The starting design is an antibody Fv that sits on its target, a bulb-type lectin domain-containing protein, through its heavy-chain CDR loops. All structures and binding changes described here are computational predictions, not observations.

Target sequence: MAYSAAGLVKMGSGGGFNIYFYRSLDTAATVNSAAYFNSAVDFLNVGDLIIQQQVGGSVATPTSVTAGTLMWVLSNNGTAVDVSDGTAIVVTDGD

Starting design: VH: QVQLVQSGAEVKKPGASVKVSCKASGYTDKHDLTHWVRQAPGQGLEWMGYIGANYDRTNYNEKFKGKATMTSDTSASTAYMELSSLRSDDTAVYYCARNYGVTFSLYYWGQGTTVTVSS VL: DIVMTQSPSTLSASVGDRVTITCKASQSVVYDLAWYQQKPGKAPKLLISDATTLQSGVPSRFSGSGSGTEFTLTISSLQPDDFATYFCQQADTSPYTFGQGTKLEIK

Predicted starting complex, target first:
Amino acid sequence: MAYSAAGLVKMGSGGGFNIYFYRSLDTAATVNSAAYFNSAVDFLNVGDLIIQQQVGGSVATPTSVTAGTLMWVLSNNGTAVDVSDGTAIVVTDGD
Amino acid sequence: QVQLVQSGAEVKKPGASVKVSCKASGYTDKHDLTHWVRQAPGQGLEWMGYIGANYDRTNYNEKFKGKATMTSDTSASTAYMELSSLRSDDTAVYYCARNYGVTFSLYYWGQGTTVTVSS
Amino acid sequence: DIVMTQSPSTLSASVGDRVTITCKASQSVVYDLAWYQQKPGKAPKLLISDATTLQSGVPSRFSGSGSGTEFTLTISSLQPDDFATYFCQQADTSPYTFGQGTKLEIK
């Protein structure tokens, strides 16, 4: 699908690094694809952390959390942003 | 909290240039954009453009291309706007402002710098 | 450029009144609409971002609504501190244009 600014929220800042939360209906594979975050090029910097969350329902009123991933911002050349494939956050309940 | 402190008022003659500074203090996010906004006497607000500290990326309102030049000094947490070839209709208060987070809304504002251009 | 048209240009009201200021965009800005308050000789102050999000420290009598092309700022019970000029700004598409302003005066 496509990047939605409504899903990207700055959670914190320190030492020149930001932590973002990104909620969307998109899969982690879509979110970590080339050019996905290019519309946020002026806000993201190398070394920022993105906590990606895929939800069911809508961004505003999610009915489920279906996936999550921790992603680094790897590069930003002023026109394009690249993020890591990331490390999954477990969404299954193991009890 | 972020505070933006701008340089002092300037009186200039037509044809001169002026460079206004905007120093950020407090806890600042180097990723945020510094915007410049003009307000002519008795008039509304007019967005001029922004500069991002990363890569000195600028975005100018086309109306001000060639009139305004925006630069930054990241090590001093200071942004600059230079106005060239001043005319009397450049007389205005010039504000710097900054976003917070992923938005082009203007959360923090400097106190404004009055530039007066008179013969 | 997206033209932002505010109405009314001037509004006279009394303390305790409910007032509504509208802002119309020449094309959709989705929810990317901000409201600012400006008092004479002072910098503008952000009241509302993203059409409806009230900023910290802004009294709850202020509210925003709307999406797309039409937005409103409402002050539910006007206080003396609220007499000022109000501006909308679209934050969707560069250039990030302002409305012409609405001066709210004491009646």

Binder residues are marked HC (heavy chain) or LC (light chain), and unmarked residues belong to the target. Numbering runs sequentially along each chain.

In the starting complex, HC H31, HC L33, HC V102 and HC F104 gather around target F43. Its neighbour D42 rests against HC L33, hydrogen-bonds with HC Y50 and forms a salt bridge with HC R57. HC D29 and HC D32 pair with the positive charge of K10, while hydrogen bonds reach S13, N18, N45 and the N76 backbone.

In terms of predicted binding, HC Y50R + HC R57G makes the design inferior to the start. Both CDR-H2 residues originally engage D42, and the variant cannot be placed on the target with confidence. Glycine has no side chain to keep the salt bridge, and an arginine at HC 50 apparently does not make up for the original pair.

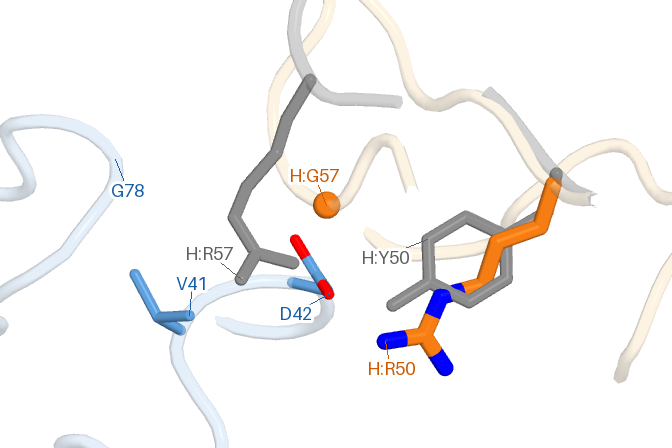
HC Y50R + HC R57G laid onto the earlier pose near V41, D42 and G78, with old side chains gray, new ones orange and target residues blue. Throughout, dashed lines are the polar contacts of just the one model drawn; the description keeps to bonds found in a majority of the models.

For HC H31W + HC N54Q, the computed binding outlook is negative. In the start, HC H31 in CDR-H1 lies against F43, L44 and N45, and both it and HC N54 in CDR-H2 hydrogen-bond to N45. No reliable pose emerges for the variant. Both replacements are larger, so they may crowd this patch or misplace their polar groups.

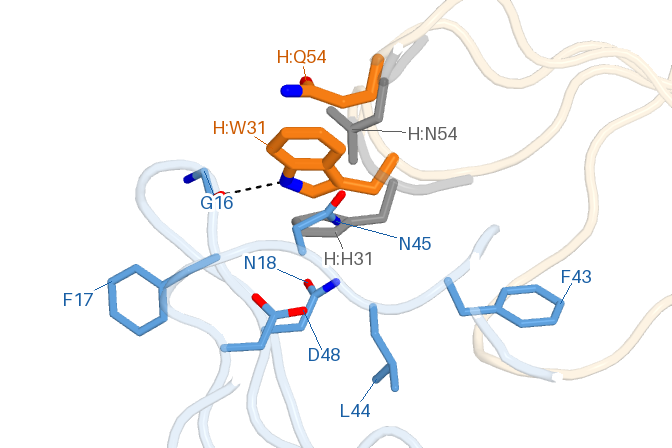
HC H31W + HC N54Q near target N18, F43, L44 and N45.

With HC Y27R + HC Y100E, the design is expected to be a poorer binder than the start. HC Y27 in CDR-H1 originally hydrogen-bonds to S13, while HC Y100 in CDR-H3 only grazes K10. A glutamate near that lysine looks reasonable, but the variant's placement is uncertain, and the sparse original contacts do not explain the decline.

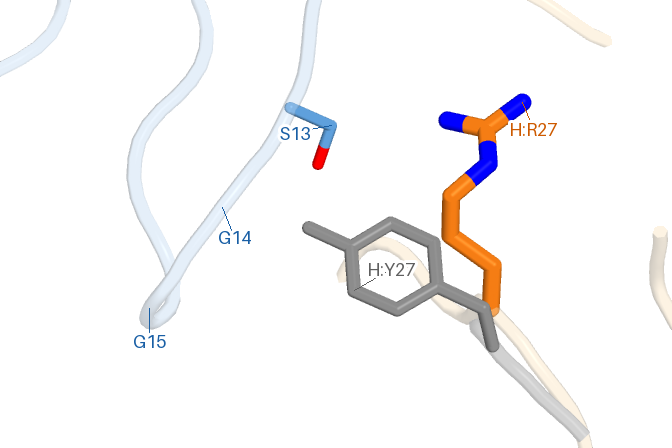
HC Y27R laid onto the earlier pose beside target S13, G14 and G15.

The HC H31N + HC F104K variant, modelled with the target, is seemingly a weaker binder. Both original rings lean on F43, one from CDR-H1 and the other from CDR-H3. The new contacts are unresolved, but a small amide and a charged lysine plausibly make a poorer cover for a hydrophobic ring.

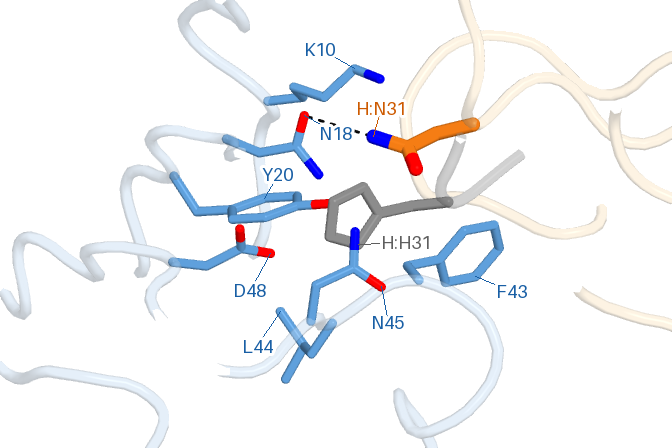
HC H31N among target K10, Y20, F43 and N45.

The replacement set HC Y55N + HC V102F is predicted to underperform the start. HC Y55 in CDR-H2 originally rests on N76 and hydrogen-bonds to its backbone, while HC V102 in CDR-H3 nestles among L8, Y20 and F43. Asparagine may be too short to reach, or phenylalanine too large to fit, though there is no trustworthy pose in which to check.

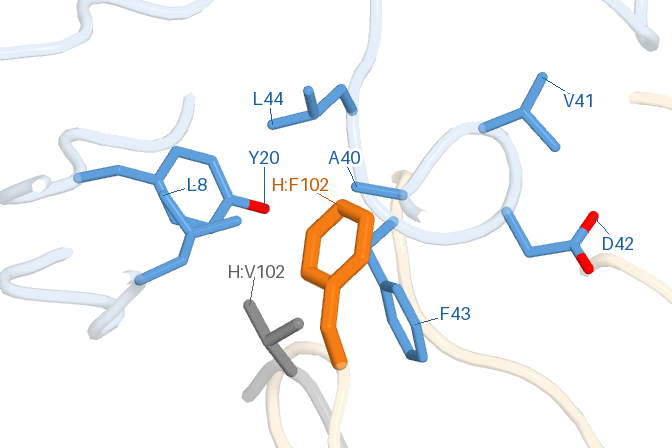
HC V102F laid onto the earlier pose near target L8, Y20 and F43.

With HC Y55R + HC V102F, predicted binding suffers. The same contacts are at stake, and the complex again remains unsettled. A long, positive side chain at HC 55 does not rescue the design. Suspicion falls on the shared phenylalanine, but both designs also remove the tyrosine, so neither isolates the cause.

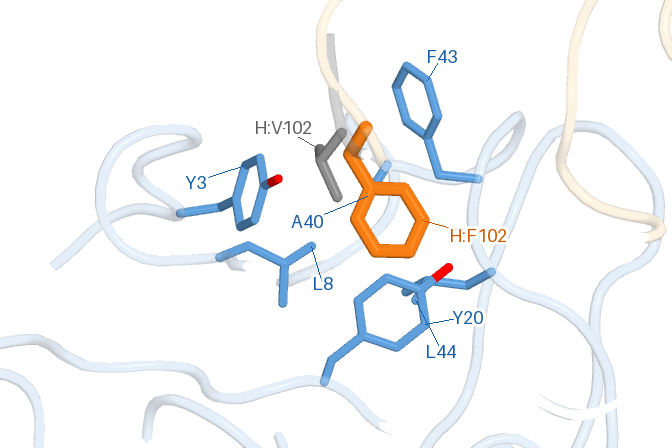
HC V102F laid onto the earlier pose near target Y3, L8, Y20 and F43.

As a binder, HC H31T + HC T103S is computed to be inferior to the start. HC T103 in CDR-H3 only brushes F43, whereas HC H31 lies along the stretch from F43 to N45. Both replacements are smaller and might leave that surface less well covered, although the model offers no dependable arrangement for them.

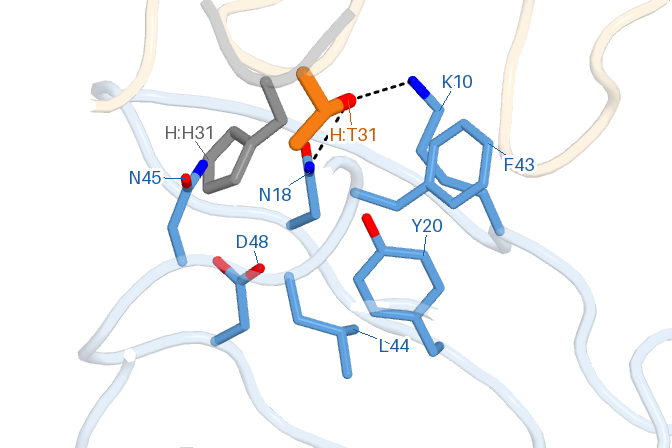
HC H31T beside target Y20, F43, L44 and N45.

The predicted binding outlook for HC D29Y + HC F104V is negative. HC D29 in CDR-H1 originally forms a salt bridge with K10 and a hydrogen bond with N18. Tyrosine lacks that charge, and valine at HC 104 offers F43 less surface than phenylalanine does. Either loss could matter, and the variant's pose is too uncertain to separate them.

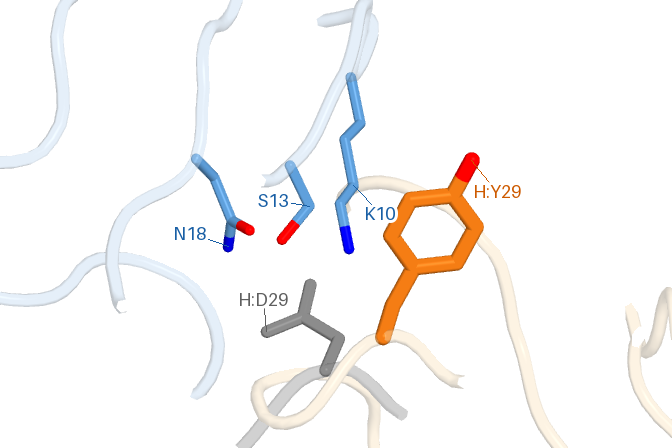
HC D29Y near target K10, S13 and N18.

HC N54D + HC Y55L is expected to give a poorer binder than the start, which remains the best design so far. The original residues hydrogen-bond to N45 and the N76 backbone, respectively. Aspartate gives up the amide's hydrogen-bond donor, and leucine has no polar group. With no convincing pose available, a poorer match to this polar edge is only an inference.

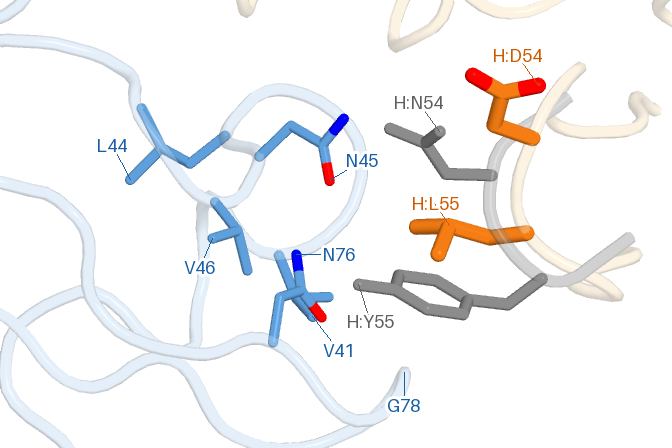
HC N54D + HC Y55L laid onto the earlier pose near target L44, N45 and N76.

Modelled in complex, HC G52N + HC Y55K appears to be a far stronger binder. Glycine at HC 52 in CDR-H2 has no lasting contact, whereas asparagine rests against D42 and hydrogen-bonds to it. At HC 55, lysine trades the tyrosine's N76 contacts for hydrogen bonds to N45 and the backbone of V41 and L44. Its flexible chain and ammonium tip plausibly suit a cluster of carbonyl oxygens.

The pose also shifts. LC V30 now meets S4, LC Y31 meets V59 and LC D32 hydrogen-bonds to S4, while HC H31 lets go of N45. The gain cannot be assigned to either replacement alone, and both are carried forward in the best design so far.

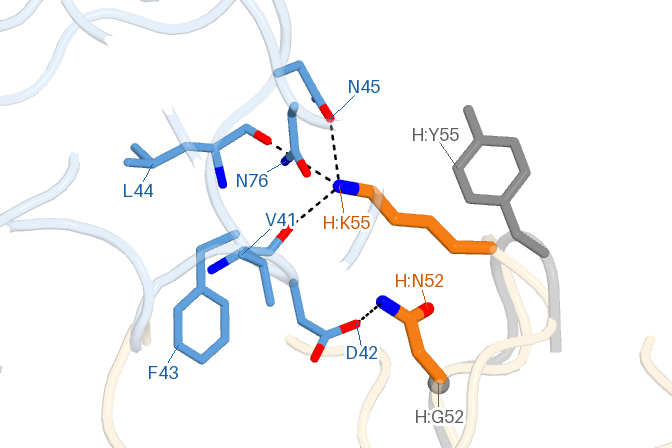
HC G52N + HC Y55K, with the old binder laid onto the new pose, near target V41, D42, L44, N45 and N76.

The set HC L33W + HC V102W is predicted to underperform the best design so far by a wide margin. Before the change, HC L33 in CDR-H1 fits against D42 and F43, and HC V102 against L8, V9 and F43. Afterwards, no credible complex is found. Tryptophan probably overfills one or both sites, in keeping with the designs carrying phenylalanine at HC 102.

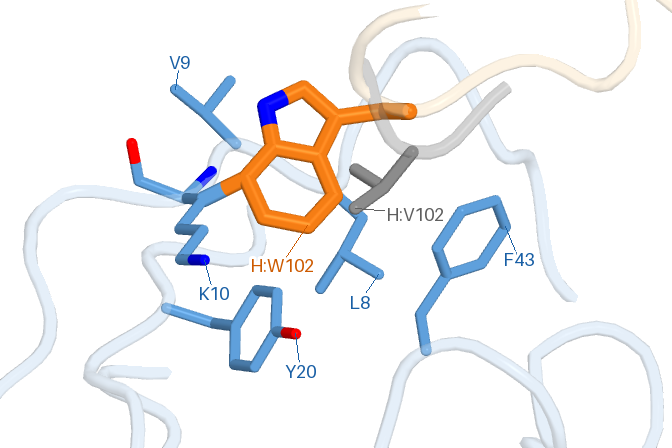
HC V102W among target L8, V9, Y20 and F43.

With HC G101E + LC D92N, predicted binding improves. In CDR-L3, the aspartate only skims Y3, S4 and S39, while the asparagine hydrogen-bonds to the Y3 backbone. An amide can donate as well as accept, which may suit that backbone better. HC 101 in CDR-H3 has only marginal contact with F43 before and after, so the contacts do not reveal its share. Both replacements are kept.

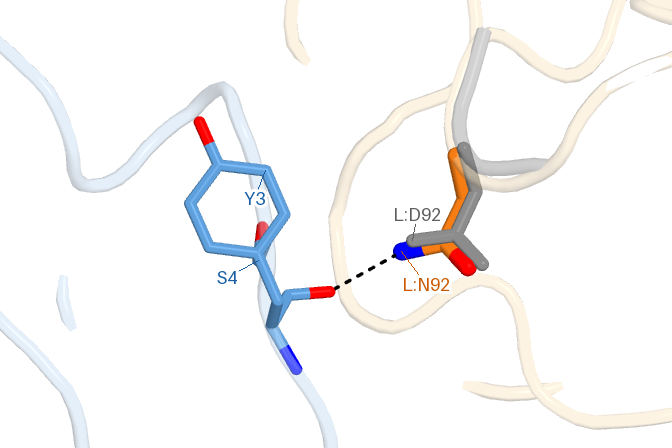
LC D92N beside target Y3 and S4.

In terms of computed binding, HC K55R + HC F104Y is on par with the best design so far. Arginine keeps the lysine's contacts, adds hydrogen bonds to the D42 and F43 backbone, and leans on F43. Tyrosine stays on F43 and also hydrogen-bonds to the S39 backbone. The extra bonds bring no clear gain, perhaps because burying polar groups costs them their bonds to water. Neither replacement is kept.

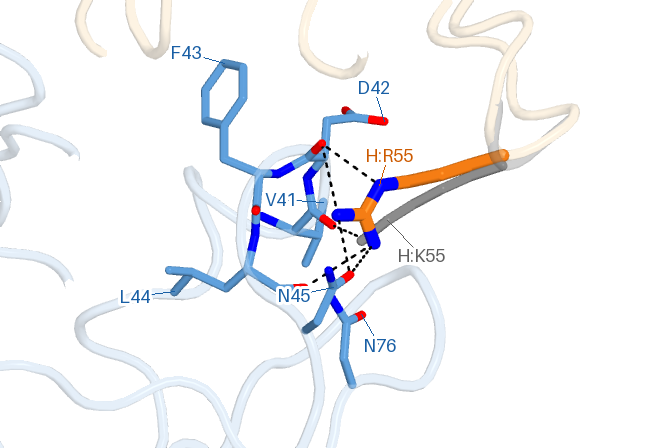
HC K55R along target V41, D42, F43, L44 and N45.

For HC K30E + HC V102Q, the modelled binding outlook is positive. Lysine at HC 30 in CDR-H1 has no steady partner, whereas glutamate forms a salt bridge with K10 and a hydrogen bond with N18. The charge reversal plausibly suits the nearby target lysine. Glutamine at HC 102 keeps the F43 contact but loses L8, so it may be tolerated rather than helpful. Elsewhere, HC T103 settles against A5 and HC N52 loses a hydrogen bond to the D42 backbone. Both replacements join the best design so far.

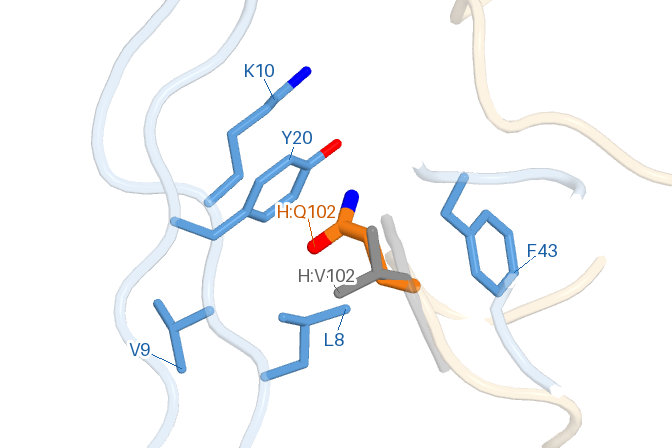
HC V102Q near target L8, K10, Y20 and F43.

With HC K55R + HC Q102P, the design is expected to bind less well than the best design so far. Arginine reproduces the lysine's contacts, and proline touches L8 as well as F43. HC E101 gains a salt bridge with K10, a hydrogen bond with Y20 and contact with F43. However, the hydrogen bonds from HC E30 to N18 and from HC H31 to Y20 disappear, and HC T103 leaves A5. Proline's constrained backbone may reshape CDR-H3 at its neighbours' expense, though its effect is not isolated. Neither replacement is kept.

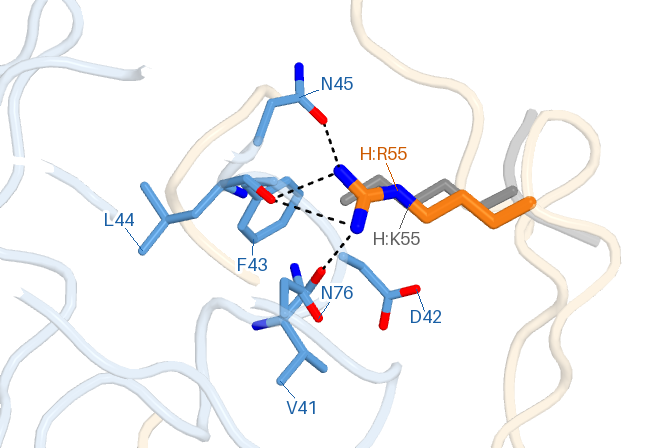
HC K55R near target V41, D42, L44 and N45.

The best design overall carries HC K30E + HC G52N + HC Y55K + HC G101E + HC V102Q + LC D92N. It is predicted to bind far better than the start, and its interface is modelled with confidence.

Final design: VH: QVQLVQSGAEVKKPGASVKVSCKASGYTDEHDLTHWVRQAPGQGLEWMGYINANKDRTNYNEKFKGKATMTSDTSASTAYMELSSLRSDDTAVYYCARNYEQTFSLYYWGQGTTVTVSS VL: DIVMTQSPSTLSASVGDRVTITCKASQSVVYDLAWYQQKPGKAPKLLISDATTLQSGVPSRFSGSGSGTEFTLTISSLQPDDFATYFCQQANTSPYTFGQGTKLEIK

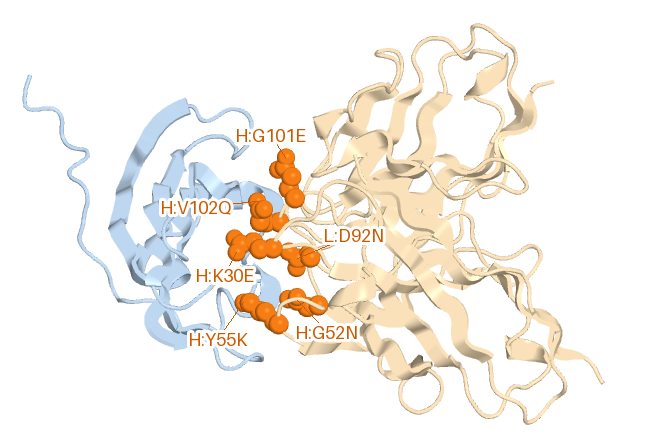
The whole final complex, with the target pale blue, the binder pale orange and side chains that differ from the start as orange spheres.

The predictions favor a binder centred on target D42 and F43. Around D42, they favor hydrogen-bond donors and a positive charge, supplied by HC Y50, HC N52 and HC R57. Around F43, they favor close packing from HC H31, HC L33, a moderately sized valine or glutamine at HC 102, and an aromatic ring at HC 104. Alongside HC N52, a long, positive donor at HC 55 suits N45 and the backbone of V41 and L44, with arginine showing no advantage over lysine.

At the edges, the favored design places an acid at HC 30 against K10 and N18. Its light chain covers the target's N-terminal stretch through packing by LC V30 and LC Y31, and through hydrogen bonds from LC D32 and an amide at LC 92.

The predictions disfavor designs that put bulky aromatics at HC 33 or HC 102, proline at HC 102, or lysine or valine at HC 104, as well as those that replace HC H31 or strip D42 of its partners. All these replacements come in pairs, so each preference at a single position remains an inference.